# Nanobody side chains at the surface of a helix-turn-helix protein

The surface covered by the nanobody was mostly helical. It comprised a long stretch near the target's C terminus and a shorter patch, earlier in the chain, where two helices were joined by a turn. The target was a helix-turn-helix domain protein from Planctomycetia, and the sequence used may represent just one of its domains. All structures and binding outcomes here were predicted by computation, and none was measured.

Target sequence: MAEAISVPLQHGTIDCISRTEAAKRLGISVRTLDRRTVPHGPIRPIRFGRRVLFPIAELDRYVVGELAASTDGGKR

Starting nanobody (VHH, 123 residues): QVQLQESGGGLVQAGGSLRVSCAASGRTSRIWVFAWFRQAPGKEREFLAAMSRTGVTAYGDSVRGRFTISRDYAKNSVDLQLDGLRPEDTAVYYCAAAKTAGFGLNGENYYYWGQGTQVTVSS

In silico complex, binder last:
């Protein structure tokens, strides 16, 4: 079961999940997620204390962008 | 377990506009992405637009600036506004939905599909 962490922002909160949970949501390995994460890729995590977390909205942005580029089942 | 039904297709003159709608029913709470595609006879299916559950959008290159995806909460539908229509836009327009992303080790994208709505643009 995924645990979301509400991270405070200046205006409201943002729901984030761990690196492991982000990989599970995307259906990829953690190594593949790392290759797709800044500075090596487009996914932009945040730091909250000592933790690196992935906003769910950022994962959505990545998925929608990948689907737009697809030629099969939503990819080209 | 999710049913998608398109509506709003029809015949329109070149330069005109049309709005197609996708009504979703069933267990929709797990849908991550709604998308619109089209397919003309003899051509490959073409991605048009997508919207995530949180409202993030993306568009295919050929329709950027002309088509707009939006959510109609009163109708519980995902709509595609088609502006500046050309005869080349003639196709069957399909709504699709994915429950989970499968971009890696699972290797699968899960899509539910509607039956399509015909859009015909006359010159």
């Amino acid at each position: 079961m995924a645990e979301a962490i509400s991270v405070p922002l200046q205006h409201g909160t943002i729901d984030c999940i761990s690196r492991t949970e982000a990989a599970k949501r995307l259906g990829i390995s953690v190594r593949t997620l790392d290759r797709r994460t800044v500075p090596h890729g487009p996914i932009r995590p945040i730091r909250f204390g000592r933790r690196v977390l992935f906003p769910i909205a950022e994962l959505d942005r990545y998925v929608v962008g990948e689907l737009a580029a697809s030629t099969d089942g939503g990819k080209r | 377990q999710v049913q998608l039904q398109e509506s709003g297709g029809g015949l329109v003159q070149a330069g005109g506009s049309l709005r197609v709608s996708c009504a979703a029913s069933g267990r929709t709470s797990r849908i991550w992405v709604f998308a619109w595609f089209r397919q003309a006879p003899g051509k490959e299916r073409e991605f048009l637009a997508a919207m995530s559950r949180t409202g993030v959008t993306a568009y295919g290159d050929s329709v950027r600036g002309r088509f707009t995806i939006s959510r109609d909460y009163a109708k519980n539908s995902v709509d595609l506004q088609l502006d500046g229509l050309r005869p080349e836009d003639t196709a069957v327009y399909y709504c699709a939905a994915a429950k989970t992303a499968g971009f890696g080790l699972n290797g699968e994208n899960y899509y539910y599909w509607g039956q399509g709505t015909q859009v015909t643009v006359s010159s």

Along the target's C-terminal stretch, the charged Asp60 and Arg61 lay beside the nonpolar Val63, Val64, Leu67 and Ala68. The shorter patch included Arg25, Leu26, Thr32 and Arg36. Residues were numbered sequentially along each chain, without an antibody numbering scheme. Each mutant was made from the best design so far, called the reference, and compared with it.

## Position 109 in CDR3

The predicted outcome of Asn109Arg was no real change in binding to the target. The change replaced a small neutral amide in the binder's CDR3 with a long, positively charged side chain. Neither the starting design nor the mutant could be placed reliably on the target, so there were no contacts to interpret. The starting design remained the reference.

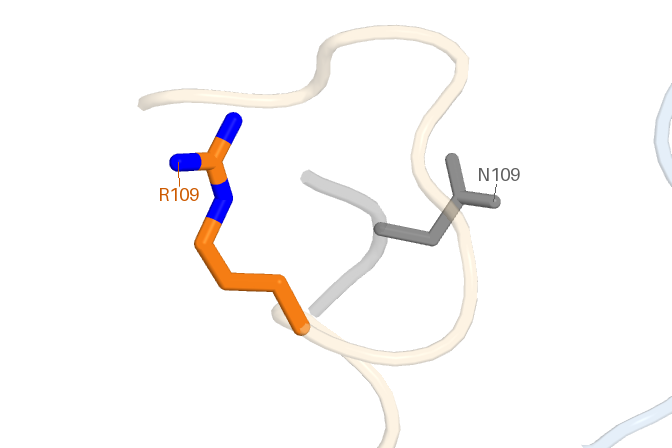
Asn109Arg, with the old binder laid onto the new pose, the old side chain in gray and the new one in orange; target residues, blue in close-ups, were too distant to be drawn. Throughout, dashed lines are the polar contacts of just the one model drawn; the discussion ignores those that don't recur across predictions.

## CDR2 and the middle of CDR3

The modeled complex suggested that Thr54Ile loosened binding relative to the reference. Isoleucine kept the branched shape of this CDR2 threonine but exchanged its hydroxyl for more hydrocarbon. The binder's placement was uncertain with either residue, which left the loss unexplained, and the change was dropped.

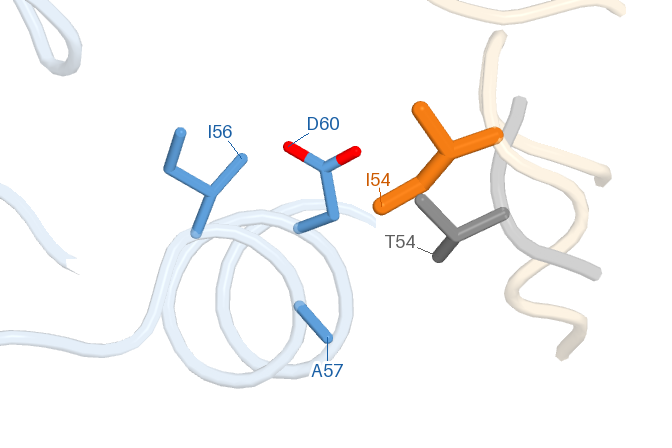
Thr54Ile, shown with target residues Ile56, Ala57 and Asp60.

Binding after Val56Glu was predicted to be weaker. A compact nonpolar side chain in CDR2 became a flexible, negatively charged one. No dependable arrangement of the two proteins emerged, so the cost could not be traced to a particular contact.

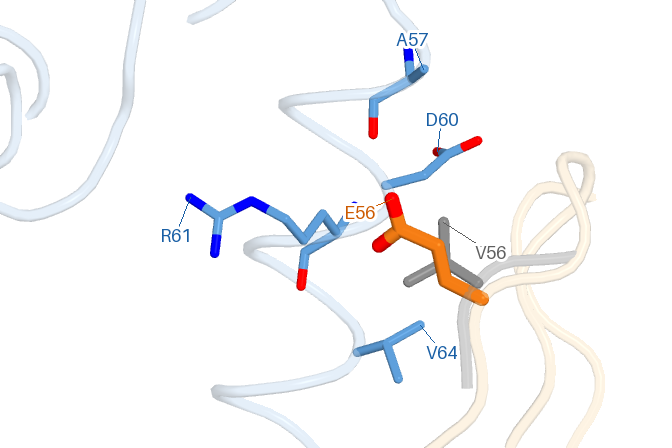
Val56Glu, shown with target residues Ala57, Asp60, Arg61 and Val64.

Val56Asp left the binder's computed hold on the target looser than that of the reference. Again the complex was too uncertain to read. Since both acids lost ground, negative charge or the removal of nonpolar surface seemed a likelier cause than side-chain length. Valine stayed.

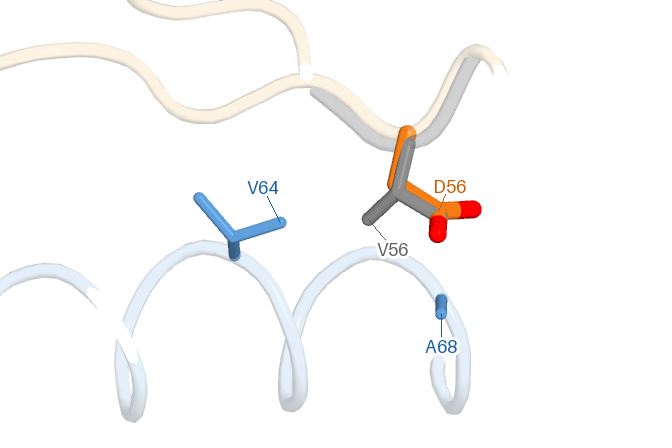
Val56Asp, with the old binder laid onto the new pose and target residues Val64 and Ala68 drawn.

The predicted outcome of Thr54Gly + Ala101Gly was a large gain in binding, and the nanobody now took up a well-defined position on the target. Its Gly54, in CDR2, grazed target Asp60, while Gly101, in CDR3, formed a backbone-to-backbone hydrogen bond with target Arg25. Glycine has no side chain and can adopt backbone angles that other residues resist, so the loops may have been able to approach more closely. Neither change was tested alone, and the credit could not be divided. The double mutant became the reference.

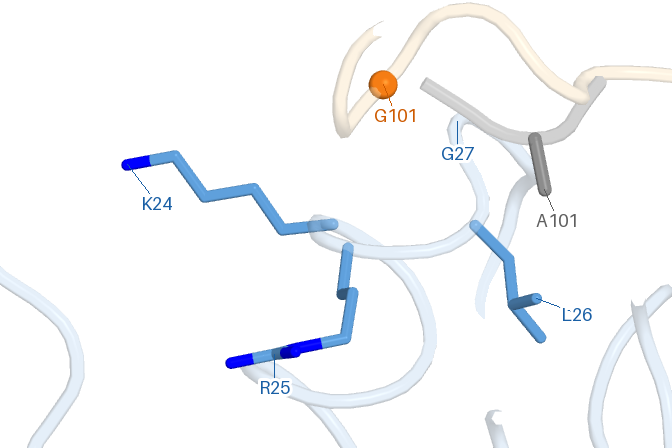
Ala101Gly, with the old binder laid onto the new pose and target residues Lys24, Arg25, Leu26 and Gly27 drawn.

## Opposite the target's Asp60 and Val64

Modeling suggested that Ala58Val greatly loosened binding compared with the new reference. The binder's Ala58, in CDR2, had rested against target Val64, and with valine in its place the complex lost its defined arrangement. Valine's two extra methyl groups branch close to the backbone, and they may have crowded a spot that alanine already filled.

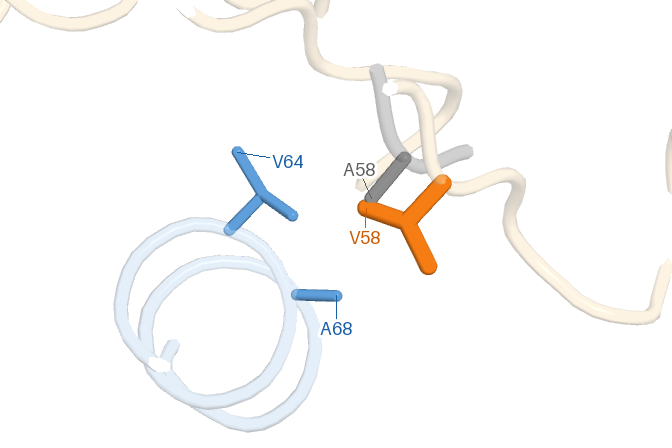
Ala58Val, shown with target residues Val64 and Ala68.

Binding after Ala58Leu + Phe103Leu was computed to be much weaker, and the mutant had no reliable placement. In the reference, binder Ala58 met target Val64, while Phe103 of CDR3 lay against target Leu26, Tyr62, Val63, Glu66 and Leu67, bridging both parts of the site. Leucine offered less surface than that broad aromatic ring, and at position 58 it added bulk where valine had already fared badly. Either change, or both, could have caused the loss.

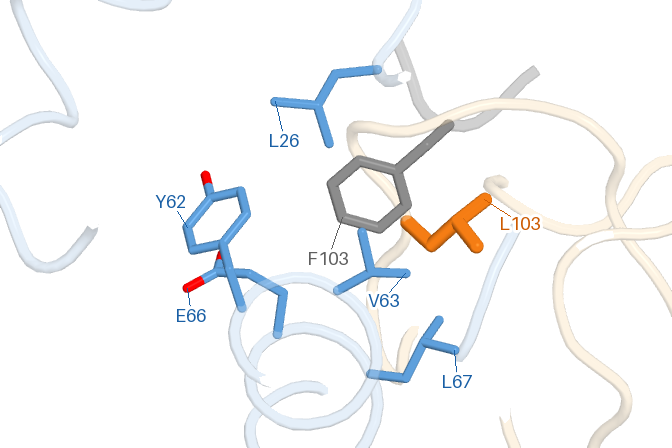
Phe103Leu, with the mutant laid onto the earlier design's pose and target residues Leu26, Tyr62, Val63, Glu66 and Leu67 drawn.

Gly54Asp left the predicted hold on the target far looser. The binder's glycine had sat just within reach of target Asp60, whereas the mutant found no settled position. Repulsion between the two carboxylates was a plausible cause. So was a simple lack of room, which would also fit the uncertain complexes seen with threonine and isoleucine here.

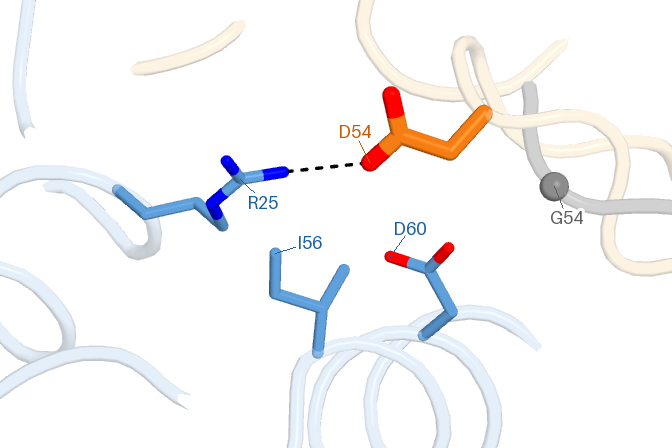
Gly54Asp, shown with target residues Arg25, Ile56 and Asp60.

The computed outcome of Ala50Phe was a large loss of binding. The binder's Ala50, at the start of CDR2, had made only slight contact with target Val64, and with phenylalanine the nanobody could no longer be positioned with confidence. The ring suited a nonpolar patch chemically but was probably too large: a light contact need not mean there is a cavity to fill.

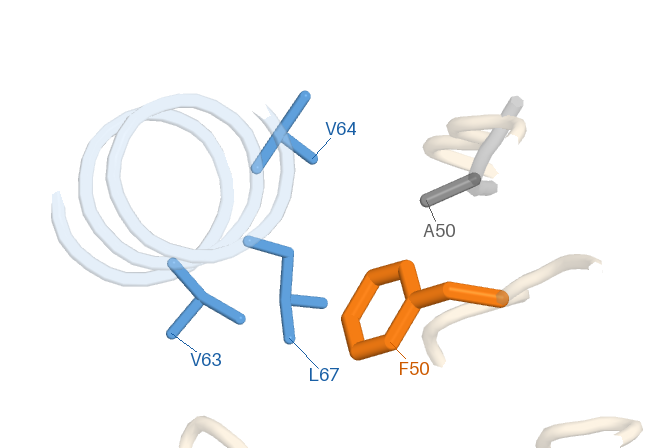
Ala50Phe, shown with target residues Val63, Val64 and Leu67.

## CDR3 beside the target's Arg25

The modeled complex suggested that Thr100Glu tightened binding relative to the reference. Threonine at this CDR3 position had only brushed target Arg25, while the longer glutamate lay against it. The opposite charges probably helped, although no salt bridge was identified. The binder's Arg53 also came close to target Arg25, a pairing of like charges that the new acid may have partly offset. Thr100Glu was carried forward with the two glycines.

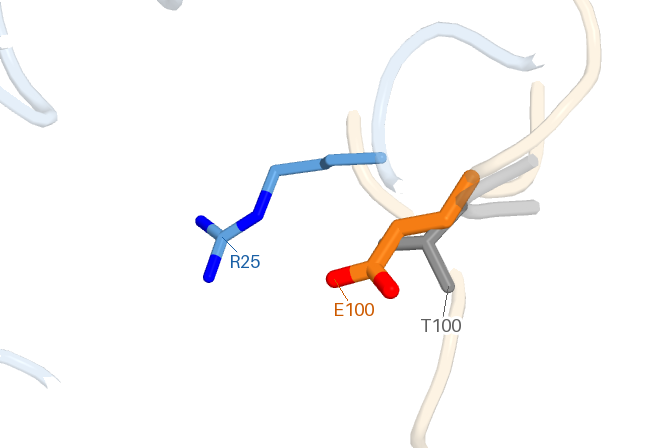
Thr100Glu, shown with target residue Arg25.

## CDR1 and CDR2 along the C-terminal helix

Binding after Val33Lys was predicted to be far weaker. The binder's Val33, in CDR1, had nestled among target Val63, Val64 and Leu67, and the lysine mutant gave no trustworthy complex. Burying a charged amine among hydrocarbon side chains strips away its water without supplying a partner, which likely added to the difficulty of fitting a longer residue.

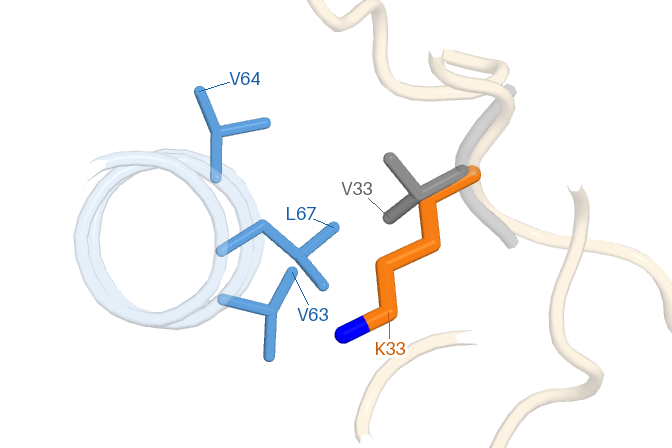
Val33Lys, with the mutant laid onto the earlier design's pose and target residues Val63, Val64 and Leu67 drawn.

Ser52Arg left the modeled hold much looser than in the reference. The binder's Ser52, in CDR2, had pressed against target Asp60 and hydrogen-bonded to it. Arginine can pair with aspartate, yet this mutant had no well-defined position on the target. The inference was that a gap spanned by a short hydroxyl could not take so long a side chain, even one of complementary charge.

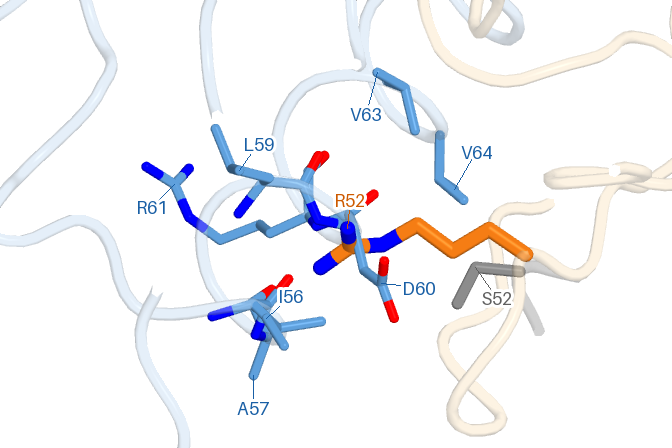
Ser52Arg, with the mutant laid onto the earlier design's pose and target Asp60 drawn among neighbors including Ile56, Leu59 and Val63.

## The margins of the contact surface

The predicted outcome of Tyr110Asp was a gain in binding. Neither residue at this CDR3 position made a lasting contact with the target, so the contacts did not explain the result. An effect on loop shape or overall charge was possible but untested. The change joined the reference.

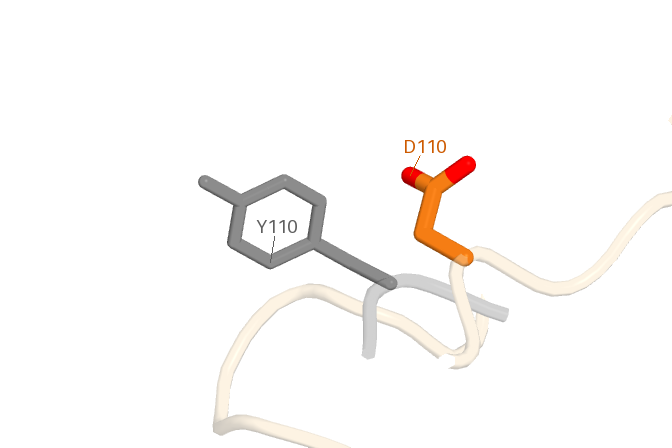
Tyr110Asp, with no target residue near enough to be drawn.

Modeling suggested that Phe34Lys did not appreciably change binding. Both the phenylalanine and the lysine at this CDR1 position only skimmed target Leu67. Unlike its neighbor Val33, this side chain apparently contributed little to the interface, though that said nothing about its role in the nanobody's own fold. The reference kept Phe34.

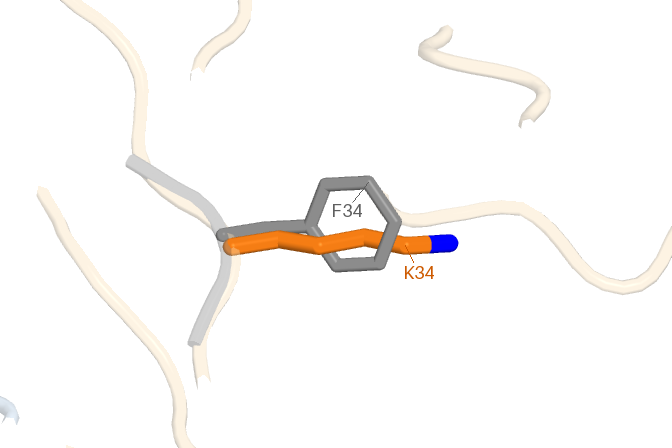
Phe34Lys, shown without target residues because none lay within drawing range.

## The three loops across the site

Binding after Ser52Thr + Ala98Ser was computed to be much weaker. In CDR2, Thr52 kept serine's packing and hydrogen bond with target Asp60, while in CDR3, Ser98 lost the faint contact that alanine had made with target Leu67. The whole binder shifted. Its Phe47 and Ala58 gained packing against target Leu67 and Val64, respectively, but its Val33 came away from Val63 and Leu67, and its Ala35 from Leu67. The lost packing may have mattered more than the new, though neither change could be singled out as the cause.

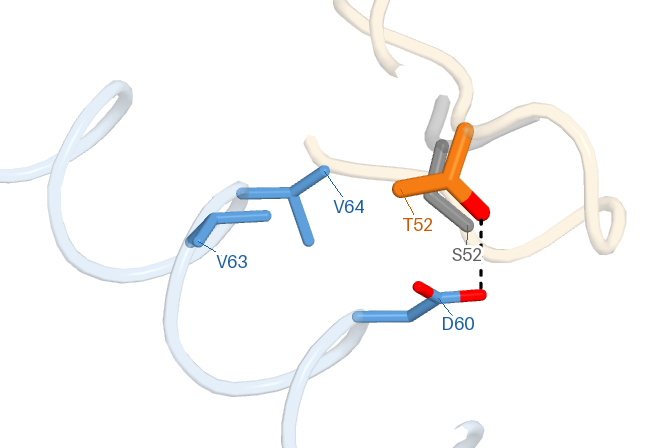
Ser52Thr, shown with target residues Asp60, Val63 and Val64.

Gly102Ala left the predicted hold about as it was. Glycine and alanine at this CDR3 position each made marginal contact with target Leu26. The added methyl group seemed to be tolerated without finding useful packing, and it was not carried forward.

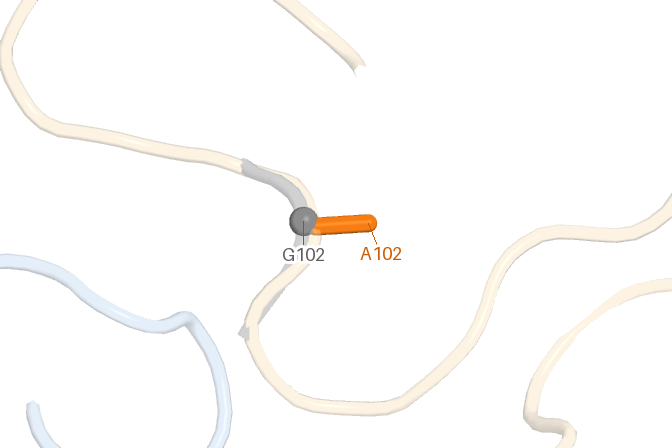
Gly102Ala, with no target residue close enough to appear.

The modeled outcome of Val33Ile was a large loss of binding. Where the CDR1 valine had reached target Val63, Val64 and Leu67, isoleucine met only Val63, and the binder moved. Its Phe47 gained packing on target Leu67, and its Ala50 and Ala58 on Val64. However, binder Ala35 left Leu67, and backbone hydrogen bonds were lost from Gly54 to target Asp60 and from Phe103 to target Leu26. One extra carbon apparently disturbed the fit across all three loops. Together with the lysine result, this suggested that position 33 depended on valine's size as well as its nonpolar character.

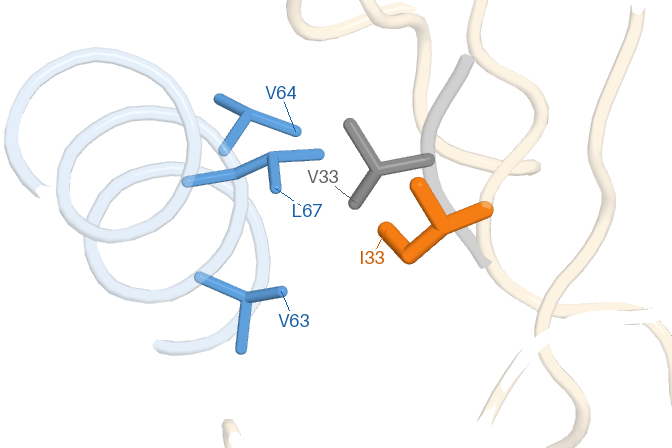
Val33Ile, shown with target residues Val63, Val64 and Leu67.

The modeled complex suggested that Trp32Tyr + Ala58Glu greatly loosened binding. In CDR1, Trp32 had lain against target Arg25, Leu26, Leu59 and Val63 and hydrogen-bonded to Asp60. Tyrosine kept that bond and packed against Arg25, Asp60 and Val63, but its smaller ring missed both leucines. In CDR2, Glu58 pressed on target Val64, which alanine touched only lightly in this reference, and binder Ala50 also gained packing there. Meanwhile, binder Gly54 lost its backbone hydrogen bond to target Asp60, and Glu100 parted from target Arg25. Reduced aromatic coverage and a larger, charged residue beside a valine were both plausible causes, and this mutant could not separate them. Neither change was kept.

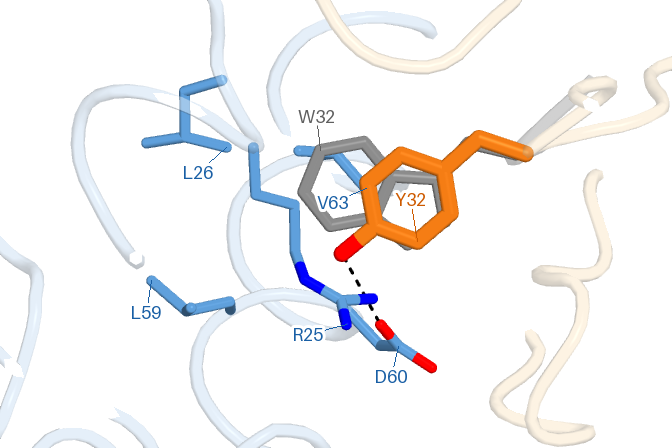
Trp32Tyr, shown with target residues Arg25, Leu26, Leu59, Asp60 and Val63.

## The whole interface

The best design overall carried Thr54Gly + Thr100Glu + Ala101Gly + Tyr110Asp. It was predicted to bind far better than the starting nanobody, and its interface was modeled with confidence.

Final sequence: QVQLQESGGGLVQAGGSLRVSCAASGRTSRIWVFAWFRQAPGKEREFLAAMSRGGVTAYGDSVRGRFTISRDYAKNSVDLQLDGLRPEDTAVYYCAAAKEGGFGLNGENDYYWGQGTQVTVSS

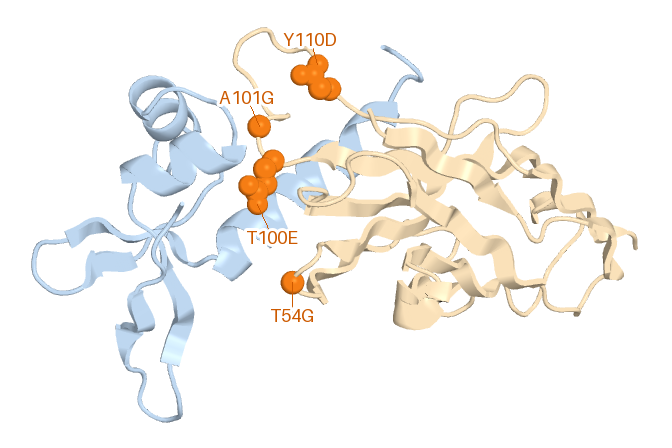
The whole final complex, with the target in pale blue, the binder in pale orange and the side chains that differ from the start as orange spheres.

The predictions favored a binder that covered the target's Leu26, Val63, Val64 and Leu67 with closely fitted nonpolar side chains: large aromatics at binder positions 32 and 103, valine at 33, and small alanines at 35, 50 and 58. Binder Phe103 also used its backbone to hydrogen-bond with target Leu26 and Arg36. Farther out, binder Leu105 met target Thr32, Tyr111 met Leu67 and Ser70, and the framework residues Phe47, Phe37 and Glu44 met Ala68, Thr71 and Gly73, respectively. These outer positions and Ala35 were never varied, so their preferences remained open.

Around target Asp60, the predictions favored small binder residues, with Ser52 offering a hydroxyl and Gly54 its backbone, while Val56 lay against target Asp60 and Arg61. At target Arg25, the favored design combined a glutamate at binder position 100 with a backbone hydrogen bond from Gly101. Aspartate was preferred to tyrosine at 110, for no reason visible in the contacts.

The changes to avoid, by these predictions, were acids at binder positions 54 and 56, lysine at 33, and extra bulk at 33, 50, 52, 54 or 58. Where the nanobody lay close against the target's helix, even a step from alanine to valine or from valine to isoleucine carried a large predicted cost.